The binder, a nanobody, covers a largely helical surface on the N-terminal domain of a GspE-type secretion protein from an unclassified Planctomycetota bacterium. Leucine and isoleucine side chains line this surface, with polar residues and a lysine-bearing loop along its edges. All structures and effects on binding described here are computed rather than measured.

Target sequence: MNMRKEPFGRVAVRKGFVTEKEVDEALHFQRQLAQRGEKHKLIGIIMLEMGMLGTTELIDILKEMEVAAAPAASPAGKKA

Starting nanobody: EVQLVESGGGLVQAGGSLRLSCAASGFTGEILIMYWYRQAPGKEREWVAAIFSGGRIDYADSVKGRFTISRDNSKNTVYLQMNSLKPEDTAVYYCNVVKSLGGNDFRIYWGQGTQVTVSS

A model of the two together, with the target as the first chain:
């Protein structure tokens, strides 16, 4: 399983939204886009377009990834 | 720098309508998704409507048929038309943007939120 390089896919499998095979299929499609010189798509968008995920699941994964990677501090925000 | 400014919230009676706006500025590169979340007191945030760069639009079941998301690319603005409002729609509504940073990298931006209060 080569999923440690693809955080979105790892989260999707852990949450039970997709299988490891589906992640592999989406990664293969993403690689094919690159080989053809086509515009890069995030794997979550590919999974949505392939019917592996719904919008609710996609946003749920993005929300979790945002929290896990959130910066320790919000911008100072105020300026004298 | 990306900035998101929400407006259009307020107090409205049940059955009424509101139109929220989210003006986005400072975007360089590709916007992948623009969507609205809401958070009611004591509840988790829930998404309500999304528009994708490819034109796909989707809604949460609780708002289908009542809410409409749209985008005006000339103004870089996303709208949420909310009709037939119910007290359970009371929440802070946040505009969110998923922006590509190249490769597999992305960043999510959110605004300060706008309060919608629906009285019975």
């Amino acid at each position: 399983m080569n999923m440690r390089k693809e955080p979105f896919g790892r989260v999707a499998v852990r949450k039970g939204f997709v299988t490891e095979k589906e992640v592999d299929e989406a990664l293969h499609f993403q690689r094919q886009l690159a080989q053809r010189g086509e515009k890069h798509k995030l794997i979550g968008i590919i999974m949505l377009e392939m019917g592996m995920l719904g919008t609710t699941e996609l946003i749920d994964i993005l929300k979790e990834m945002e929290v896990a990677a959130a910066p320790a501090a919000s911008p100072a925000g105020k300026k004298a | 720098e990306v900035q998101l400014v929400e407006s259009g919230g307020g107090l409205v009676q049940a059955g009424g309508s509101l139109r929220l706006s989210c003006a986005a500025s400072g975007f360089t590169g590709e916007i992948l998704i623009m969507y609205w979340y809401r958070q009611a007191p004591g509840k988790e945030r829930e998404w309500v409507a999304a528009i994708f760069s490819g034109g796909r639009i989707d809604y949460a079941d609780s708002v289908k048929g009542r809410f409409t998301i749209s985008r005006d690319n000339s103004k870089n603005t996303v709208y949420l038309q909310m009709n037939s409002l119910k007290p359970e729609d009371t929440a802070v509504y946040y505009c969110n943007v998923v922006k590509s940073l190249g490769g597999n990298d992305f960043r999510i931006y959110w605004g300060q939120g706008t309060q919608v209060t629906v009285s019975s």

Residues are numbered sequentially along each chain, not by an antibody scheme. Each design mutates the working design, meaning the best one so far.

## Design 1: L32Q and D105G

The L32Q, D105G variant is predicted to bind more tightly than the starting nanobody. In CDR1, Leu32 simply rests against target Leu42. Gln32 hydrogen bonds to the backbone of target His40 and Leu42 while lying against Lys41, Leu42 and Ile45. CDR3 position 105 only grazes target Leu42 either way, and binder Asn104 loses its hydrogen bond to His40. An amide plausibly suits the exposed loop backbone, though neither mutation is tested alone. Both are carried forward.

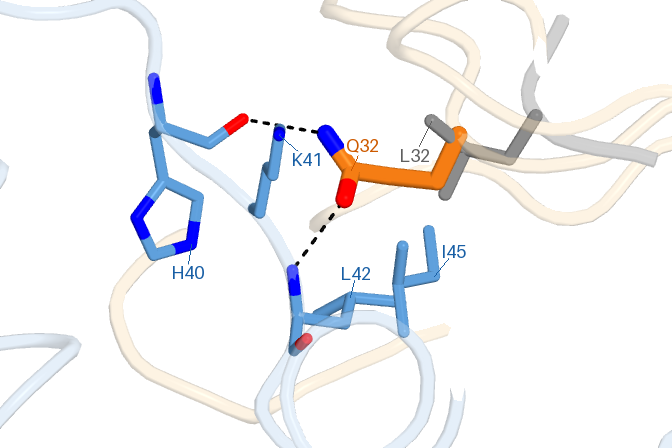
L32Q beside target His40, Lys41, Leu42 and Ile45, with the old side chain gray, the new one orange and target residues blue. In every panel, a dashed line is a polar contact in that particular model; the text goes by what most predictions agree on, which may be fewer bonds.

## Design 2: R107K

The bottom line on R107K is that predicted binding is essentially unaffected. Arg107 in CDR3 only brushes target Lys79, and lysine keeps the charge without finding a steady partner. Arginine stays.

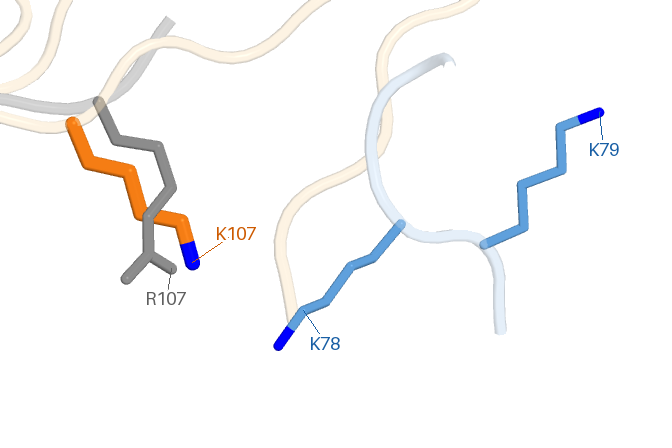
R107K with target Lys78 and Lys79.

## Design 3: Y35F and R56I

Against the target, the Y35F, R56I variant performs better than the working design in the model. Tyr35 in CDR1 touches target Ile59, and Phe35 reaches Leu62 as well. In CDR2, Ile56 keeps arginine's contact with target Leu48 and adds Glu49. Removing a hydroxyl and a charge beside nonpolar side chains may lower the cost of shutting out water. The pair joins the working design, with the credit undivided.

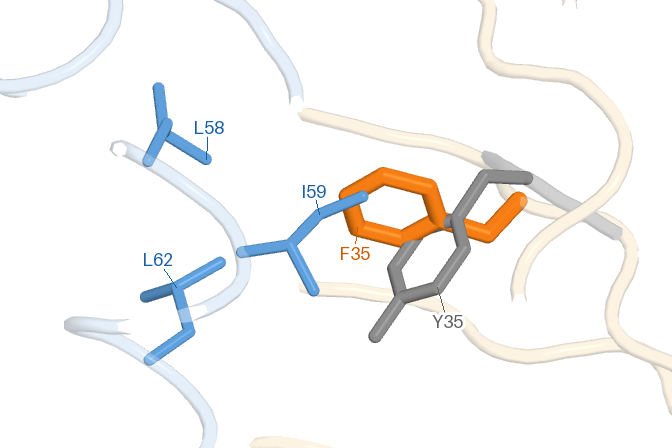
Y35F with target Leu58, Ile59 and Leu62.

## Design 4: I56K and F106W

Together, I56K and F106W are predicted to reduce binding sharply. Lys56 still touches target Leu48 but loses Glu49, despite their opposite charges. Trp106 in CDR3 meets the same target residues as phenylalanine: Leu42, Leu62 and Met65. Binder Asn104 loses its packing and backbone hydrogen bond with target Ile43, while framework Tyr37 gains contact with target Lys63. The larger ring may displace CDR3, or the charge may sit poorly against Leu48. Neither mutation is kept.

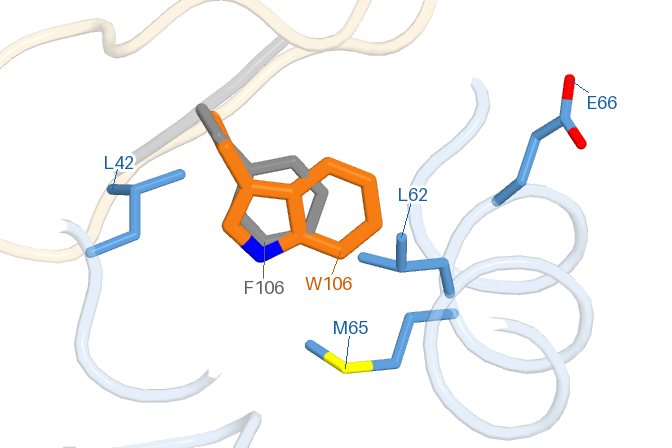
F106W with target Leu42, Leu62, Met65 and Glu66.

## Design 5: F52I and G103T

The F52I, G103T variant is expected to bind far less tightly than the working design. Phe52 in CDR2 spans target Leu48, Thr55 and Leu58, whereas isoleucine touches Ile45 and Leu48. Thr103 in CDR3 preserves the backbone hydrogen bond to target His40, but binder Gln32 loses contact with target Lys41. Losing the ring's reach or restricting the loop with a branched residue could each be responsible. Both mutations are dropped.

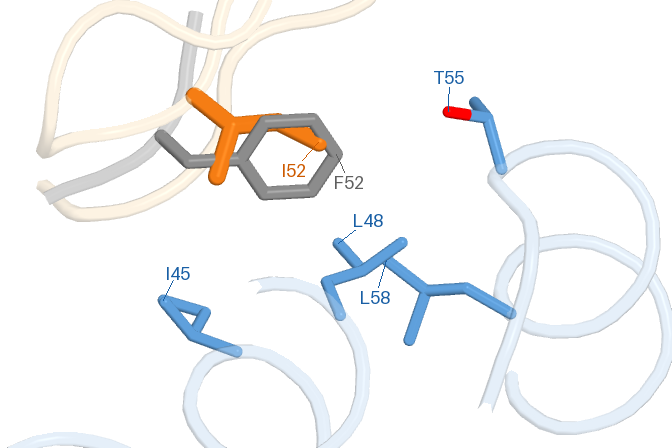
F52I with target Ile45, Leu48, Thr55 and Leu58.

## Design 6: F35V and F52K

For F35V with F52K, the prediction is much poorer binding. Val35 loses target Leu62 and scarcely reaches Ile59. Lys52 keeps target Leu48 and hydrogen bonds to Thr55, but gives up Leu58. Binder Gln32 and Ile56 also lose target Ile45 and Leu48, respectively. New contacts from binder Glu30 to target Lys39, including a salt bridge, and from binder Tyr37 to target Ile59 apparently cannot make up for the thinner nonpolar packing. Both phenylalanines stay.

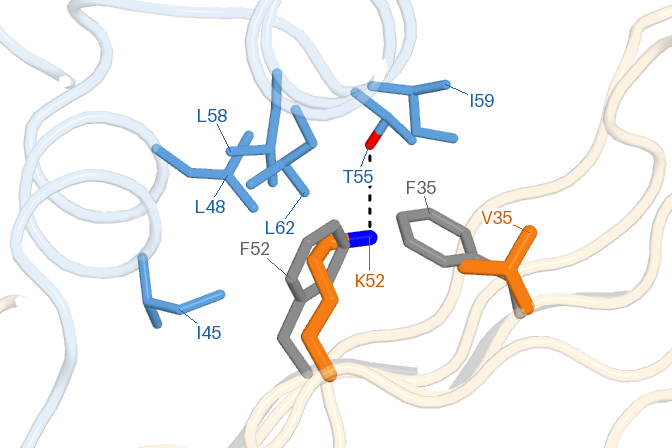
F52K and F35V with target Ile45, Leu48, Thr55, Leu58, Ile59 and Leu62.

## Design 7: I33L and A50V

In the model, the I33L, A50V variant performs far worse than the working design. CDR1 position 33 rests on target Ile45 with either side chain, and CDR2 position 50 remains at the fringe of target Thr55. The contacts do not explain the loss, though altered branching or added bulk might disturb the binder's own packing. The pair is discarded.

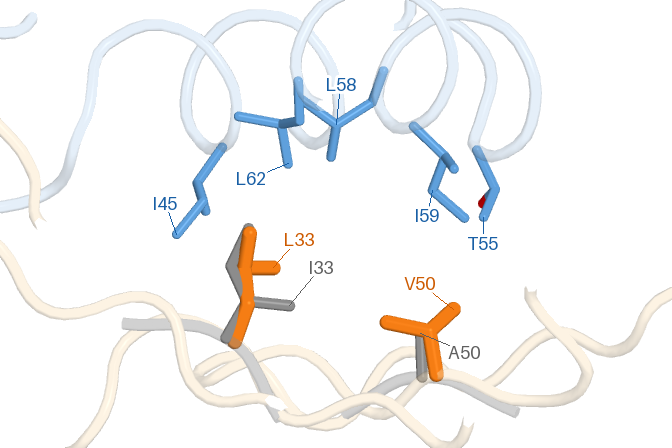
I33L and A50V with target Ile45, Thr55, Leu58, Ile59 and Leu62.

## Design 8: G103S

G103S is predicted to do little or nothing to binding. The hydrogen bond to target His40 comes from the binder's backbone, so serine makes it just as glycine does. A small side chain seems to be tolerated, but Gly103 stays.

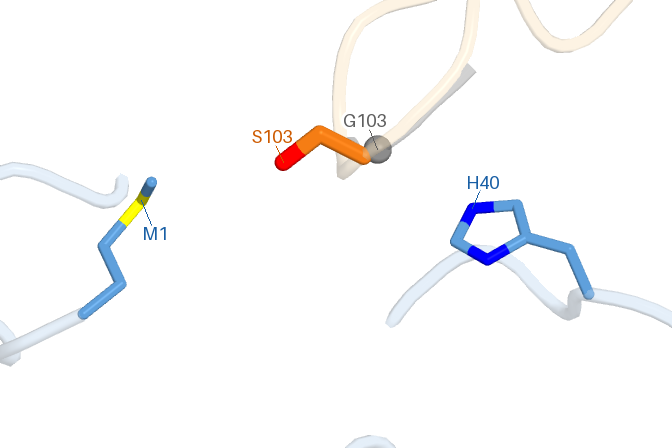
G103S with target Met1 and His40.

## Design 9: F52W and G103T

The F52W, G103T variant is computed to bind much less tightly than the working design. Trp52 keeps phenylalanine's partners and adds target Ile45, but the binder shifts and Thr103 loses the backbone hydrogen bond to target His40. Binder Ile56 leaves target Leu48, and binder Asn104 loses target Glu6 and its hydrogen bond to Gln30. The larger ring may force this move, although G103T, shared with design 5, is equally suspect. Neither is kept.

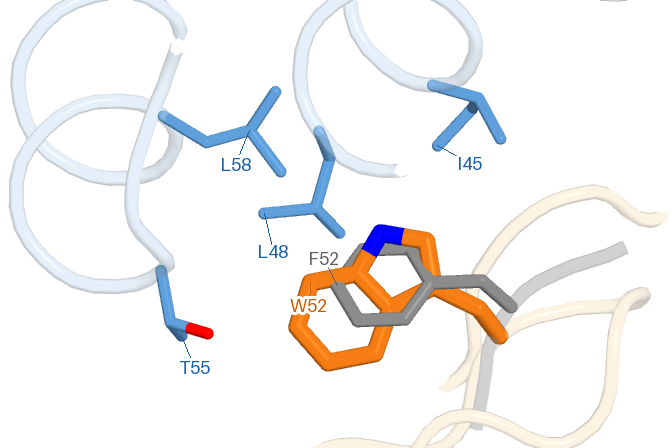
F52W with target Ile45, Leu48, Thr55 and Leu58.

## Design 10: D58E and G103R

D58E with G103R comes down to much poorer predicted binding. Glu58 in CDR2 keeps aspartate's hydrogen bond to target Thr55 but no longer nestles against it, and Arg103 loses the bond to target His40 without finding another partner. The binder sits differently, separating its Gln32, Trp47 and Ile56 from target Ile45, Thr55 and Glu49, respectively. Either longer side chain could be too much for its site, and both are dropped.

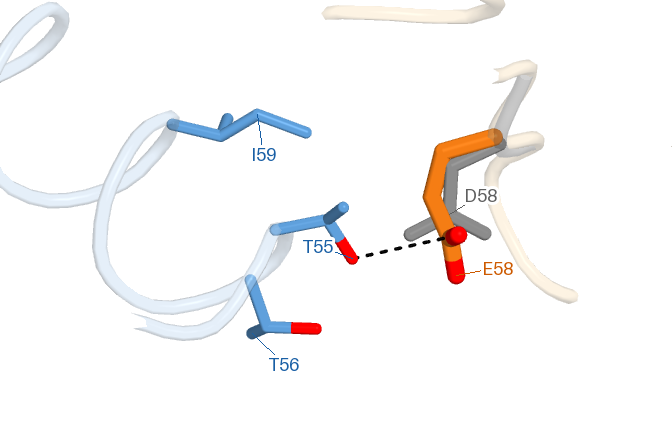
D58E with target Thr55, Thr56 and Ile59, with the old binder laid onto the new pose.

## Design 11: I56L

The I56L variant performs on par with the working design in the model. Leucine covers target Leu48 and Glu49 just as isoleucine does, suggesting that nonpolar bulk matters more here than branching. Ile56 is retained.

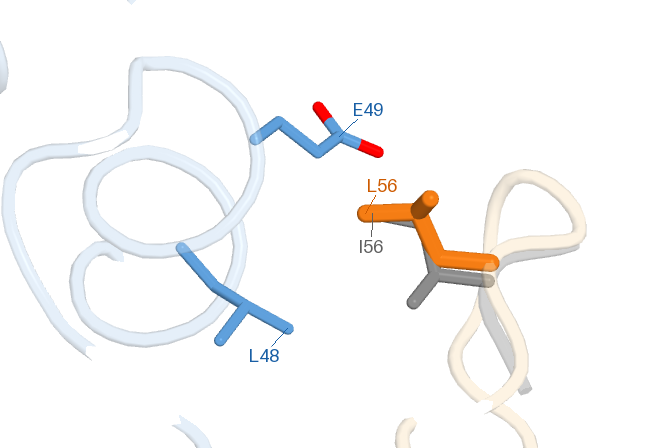
I56L with target Leu48 and Glu49.

## Design 12: K99E

K99E is predicted to enhance binding. Neither lysine nor glutamate at this CDR3 position touches the target steadily, but binder Glu30 regains the salt bridge to target Lys39 that it has in the starting nanobody. The effect appears indirect: reversing the charge may make the binder more welcoming to the target's lysine-bearing loop. Glu99 enters the working design.

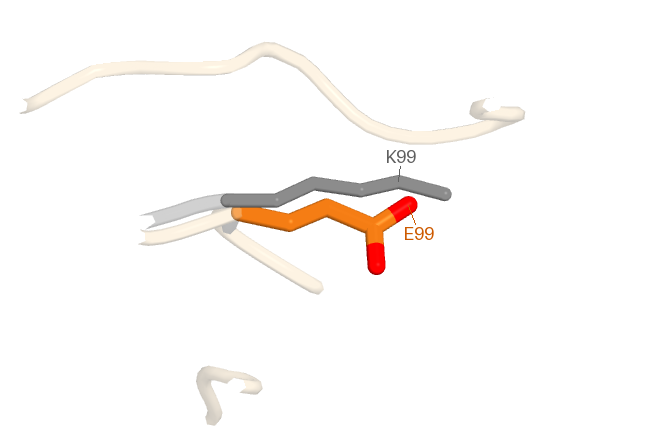
K99E, with no target residue close enough to be drawn.

## Design 13: Y109F

The Y109F variant is expected to bind about as tightly as the working design. Tyr109 in CDR3 skims target Ala76 and Gly77, and phenylalanine settles more closely against them. These residues lie in the target's probably flexible tail, where closer contact may be worth little. Tyr109 stays.

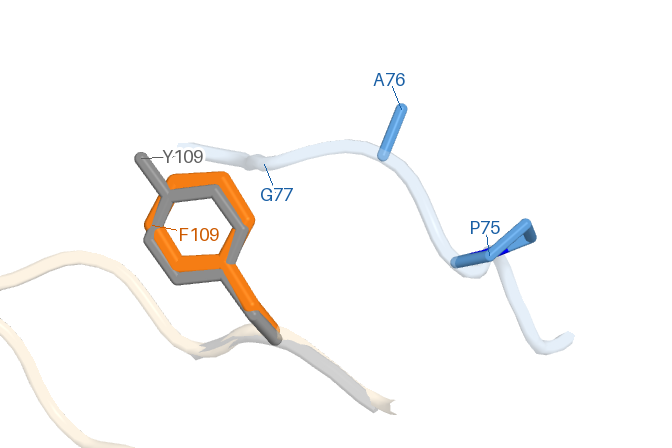
Y109F with target Pro75, Ala76 and Gly77.

## Design 14: F35I and N104S

With F35I and N104S, predicted binding is essentially unchanged. Ile35 keeps target Ile59 but loses Leu62. Ser104 trades asparagine's contacts with target Met1, Glu6 and Ile43, and its hydrogen bond to Gln30, for a bond to the backbone of Lys5. Binder Glu30 moves against target Lys39, while binder Gln32 and Trp47 lose target Lys41 and Thr56, respectively. Both sites seem adaptable, unless the mutations offset each other. Neither is adopted.

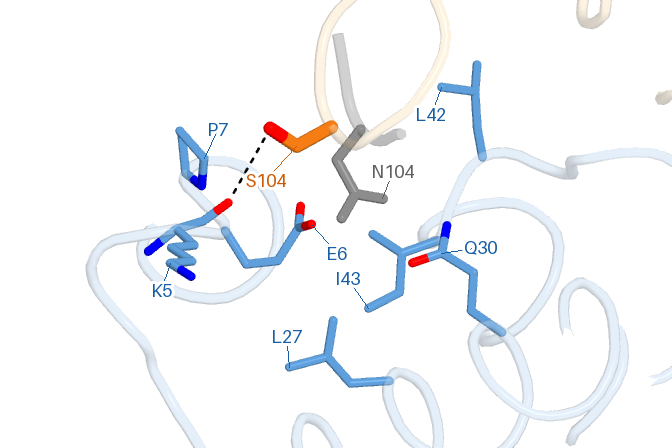
N104S with target Lys5, Glu6, Gln30, Ile43 and their neighbors.

## Design 15: S53M

Against the target, the S53M variant is modelled as on par with the working design. Ser53 in CDR2 lightly touches target Lys39, Lys41, Ile45 and Glu49, whereas methionine lies along the two lysines. Covering such mobile, exposed side chains probably gains little, and serine stays.

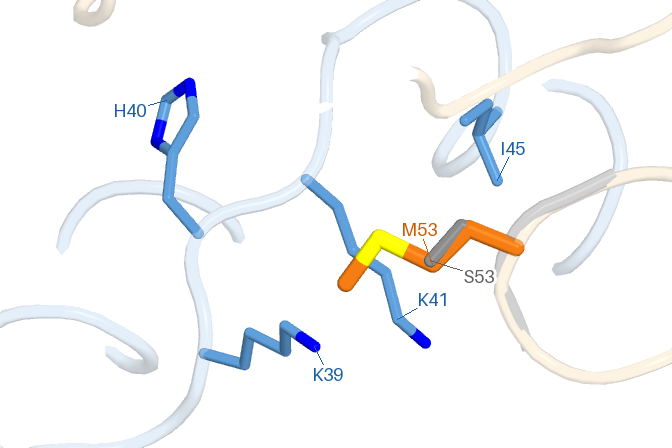
S53M with target Lys39, His40, Lys41 and Ile45.

## Design 16: R107Q

R107Q has no real predicted effect on binding. Neither arginine nor glutamine holds a steady target contact, so the charge at this binder position appears dispensable. The working design is unchanged.

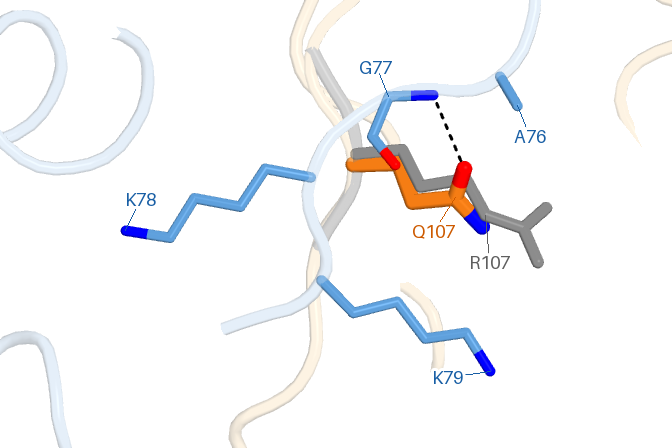
R107Q with target Ala76, Gly77, Lys78 and Lys79.

## Design 17: F35V

The F35V variant is predicted to bind about as tightly as the working design. Valine keeps target Ile59 and loses Leu62, while binder Trp47 loses target Thr56. A ring thus seems unnecessary at position 35. This points to F52K, or the combination, as the problem in design 6, although that design also lacks Glu99. Phe35 is retained.

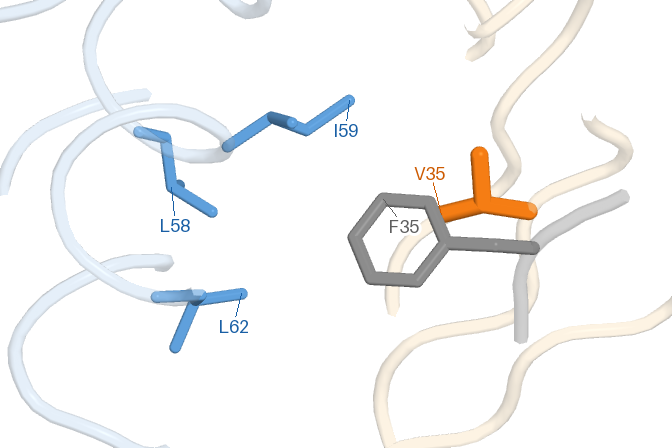
F35V with target Leu58, Ile59 and Leu62.

## The final design

The best overall is design 12, which carries L32Q, Y35F, R56I, K99E and D105G. It has a confidently modelled interface and is predicted to bind far better than the starting nanobody.

Final sequence: EVQLVESGGGLVQAGGSLRLSCAASGFTGEIQIMFWYRQAPGKEREWVAAIFSGGIIDYADSVKGRFTISRDNSKNTVYLQMNSLKPEDTAVYYCNVVESLGGNGFRIYWGQGTQVTVSS

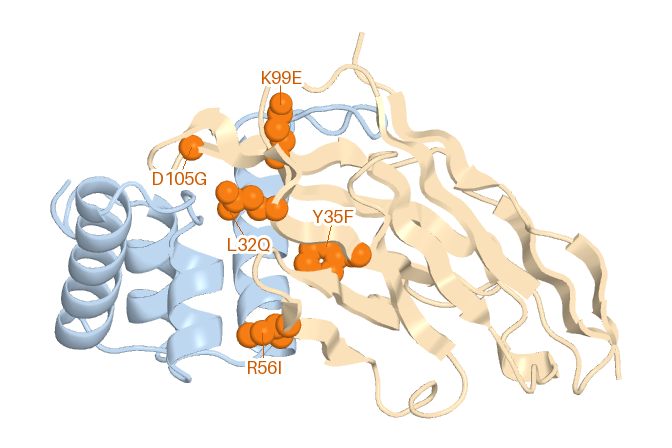
The whole final complex, with the target pale blue, the binder pale orange and side chains that differ from the start as orange spheres.

## What this target wants

The predictions favor nonpolar coverage of the target's helices. Binder Ile33 sits on target Ile45, Trp47 on Thr55, Thr56 and Ile59, and Phe52 on Leu48, Thr55 and Leu58. Binder Phe106 and Ile108 share target Leu62. Position 35 accepts phenylalanine, isoleucine or valine, and position 56 isoleucine or leucine.

Around this core, the model favors well-placed polar groups: binder Gln32 against the backbone of target His40 and Leu42, Asp58 at target Thr55, Glu30 at target Lys39 and Trp110 at target Glu66. It also prefers glutamate to lysine at binder position 99, and accepts glycine or serine at 103, where the backbone bonds to target His40. The substitutions tried at binder positions 53, 107 and 109 make little predicted difference.

The predictions argue against replacing binder Phe52, placing threonine or arginine at 103, and introducing I56K, F106W, I33L, A50V or D58E. Each of these is tested only alongside another mutation, so its individual cost remains uncertain.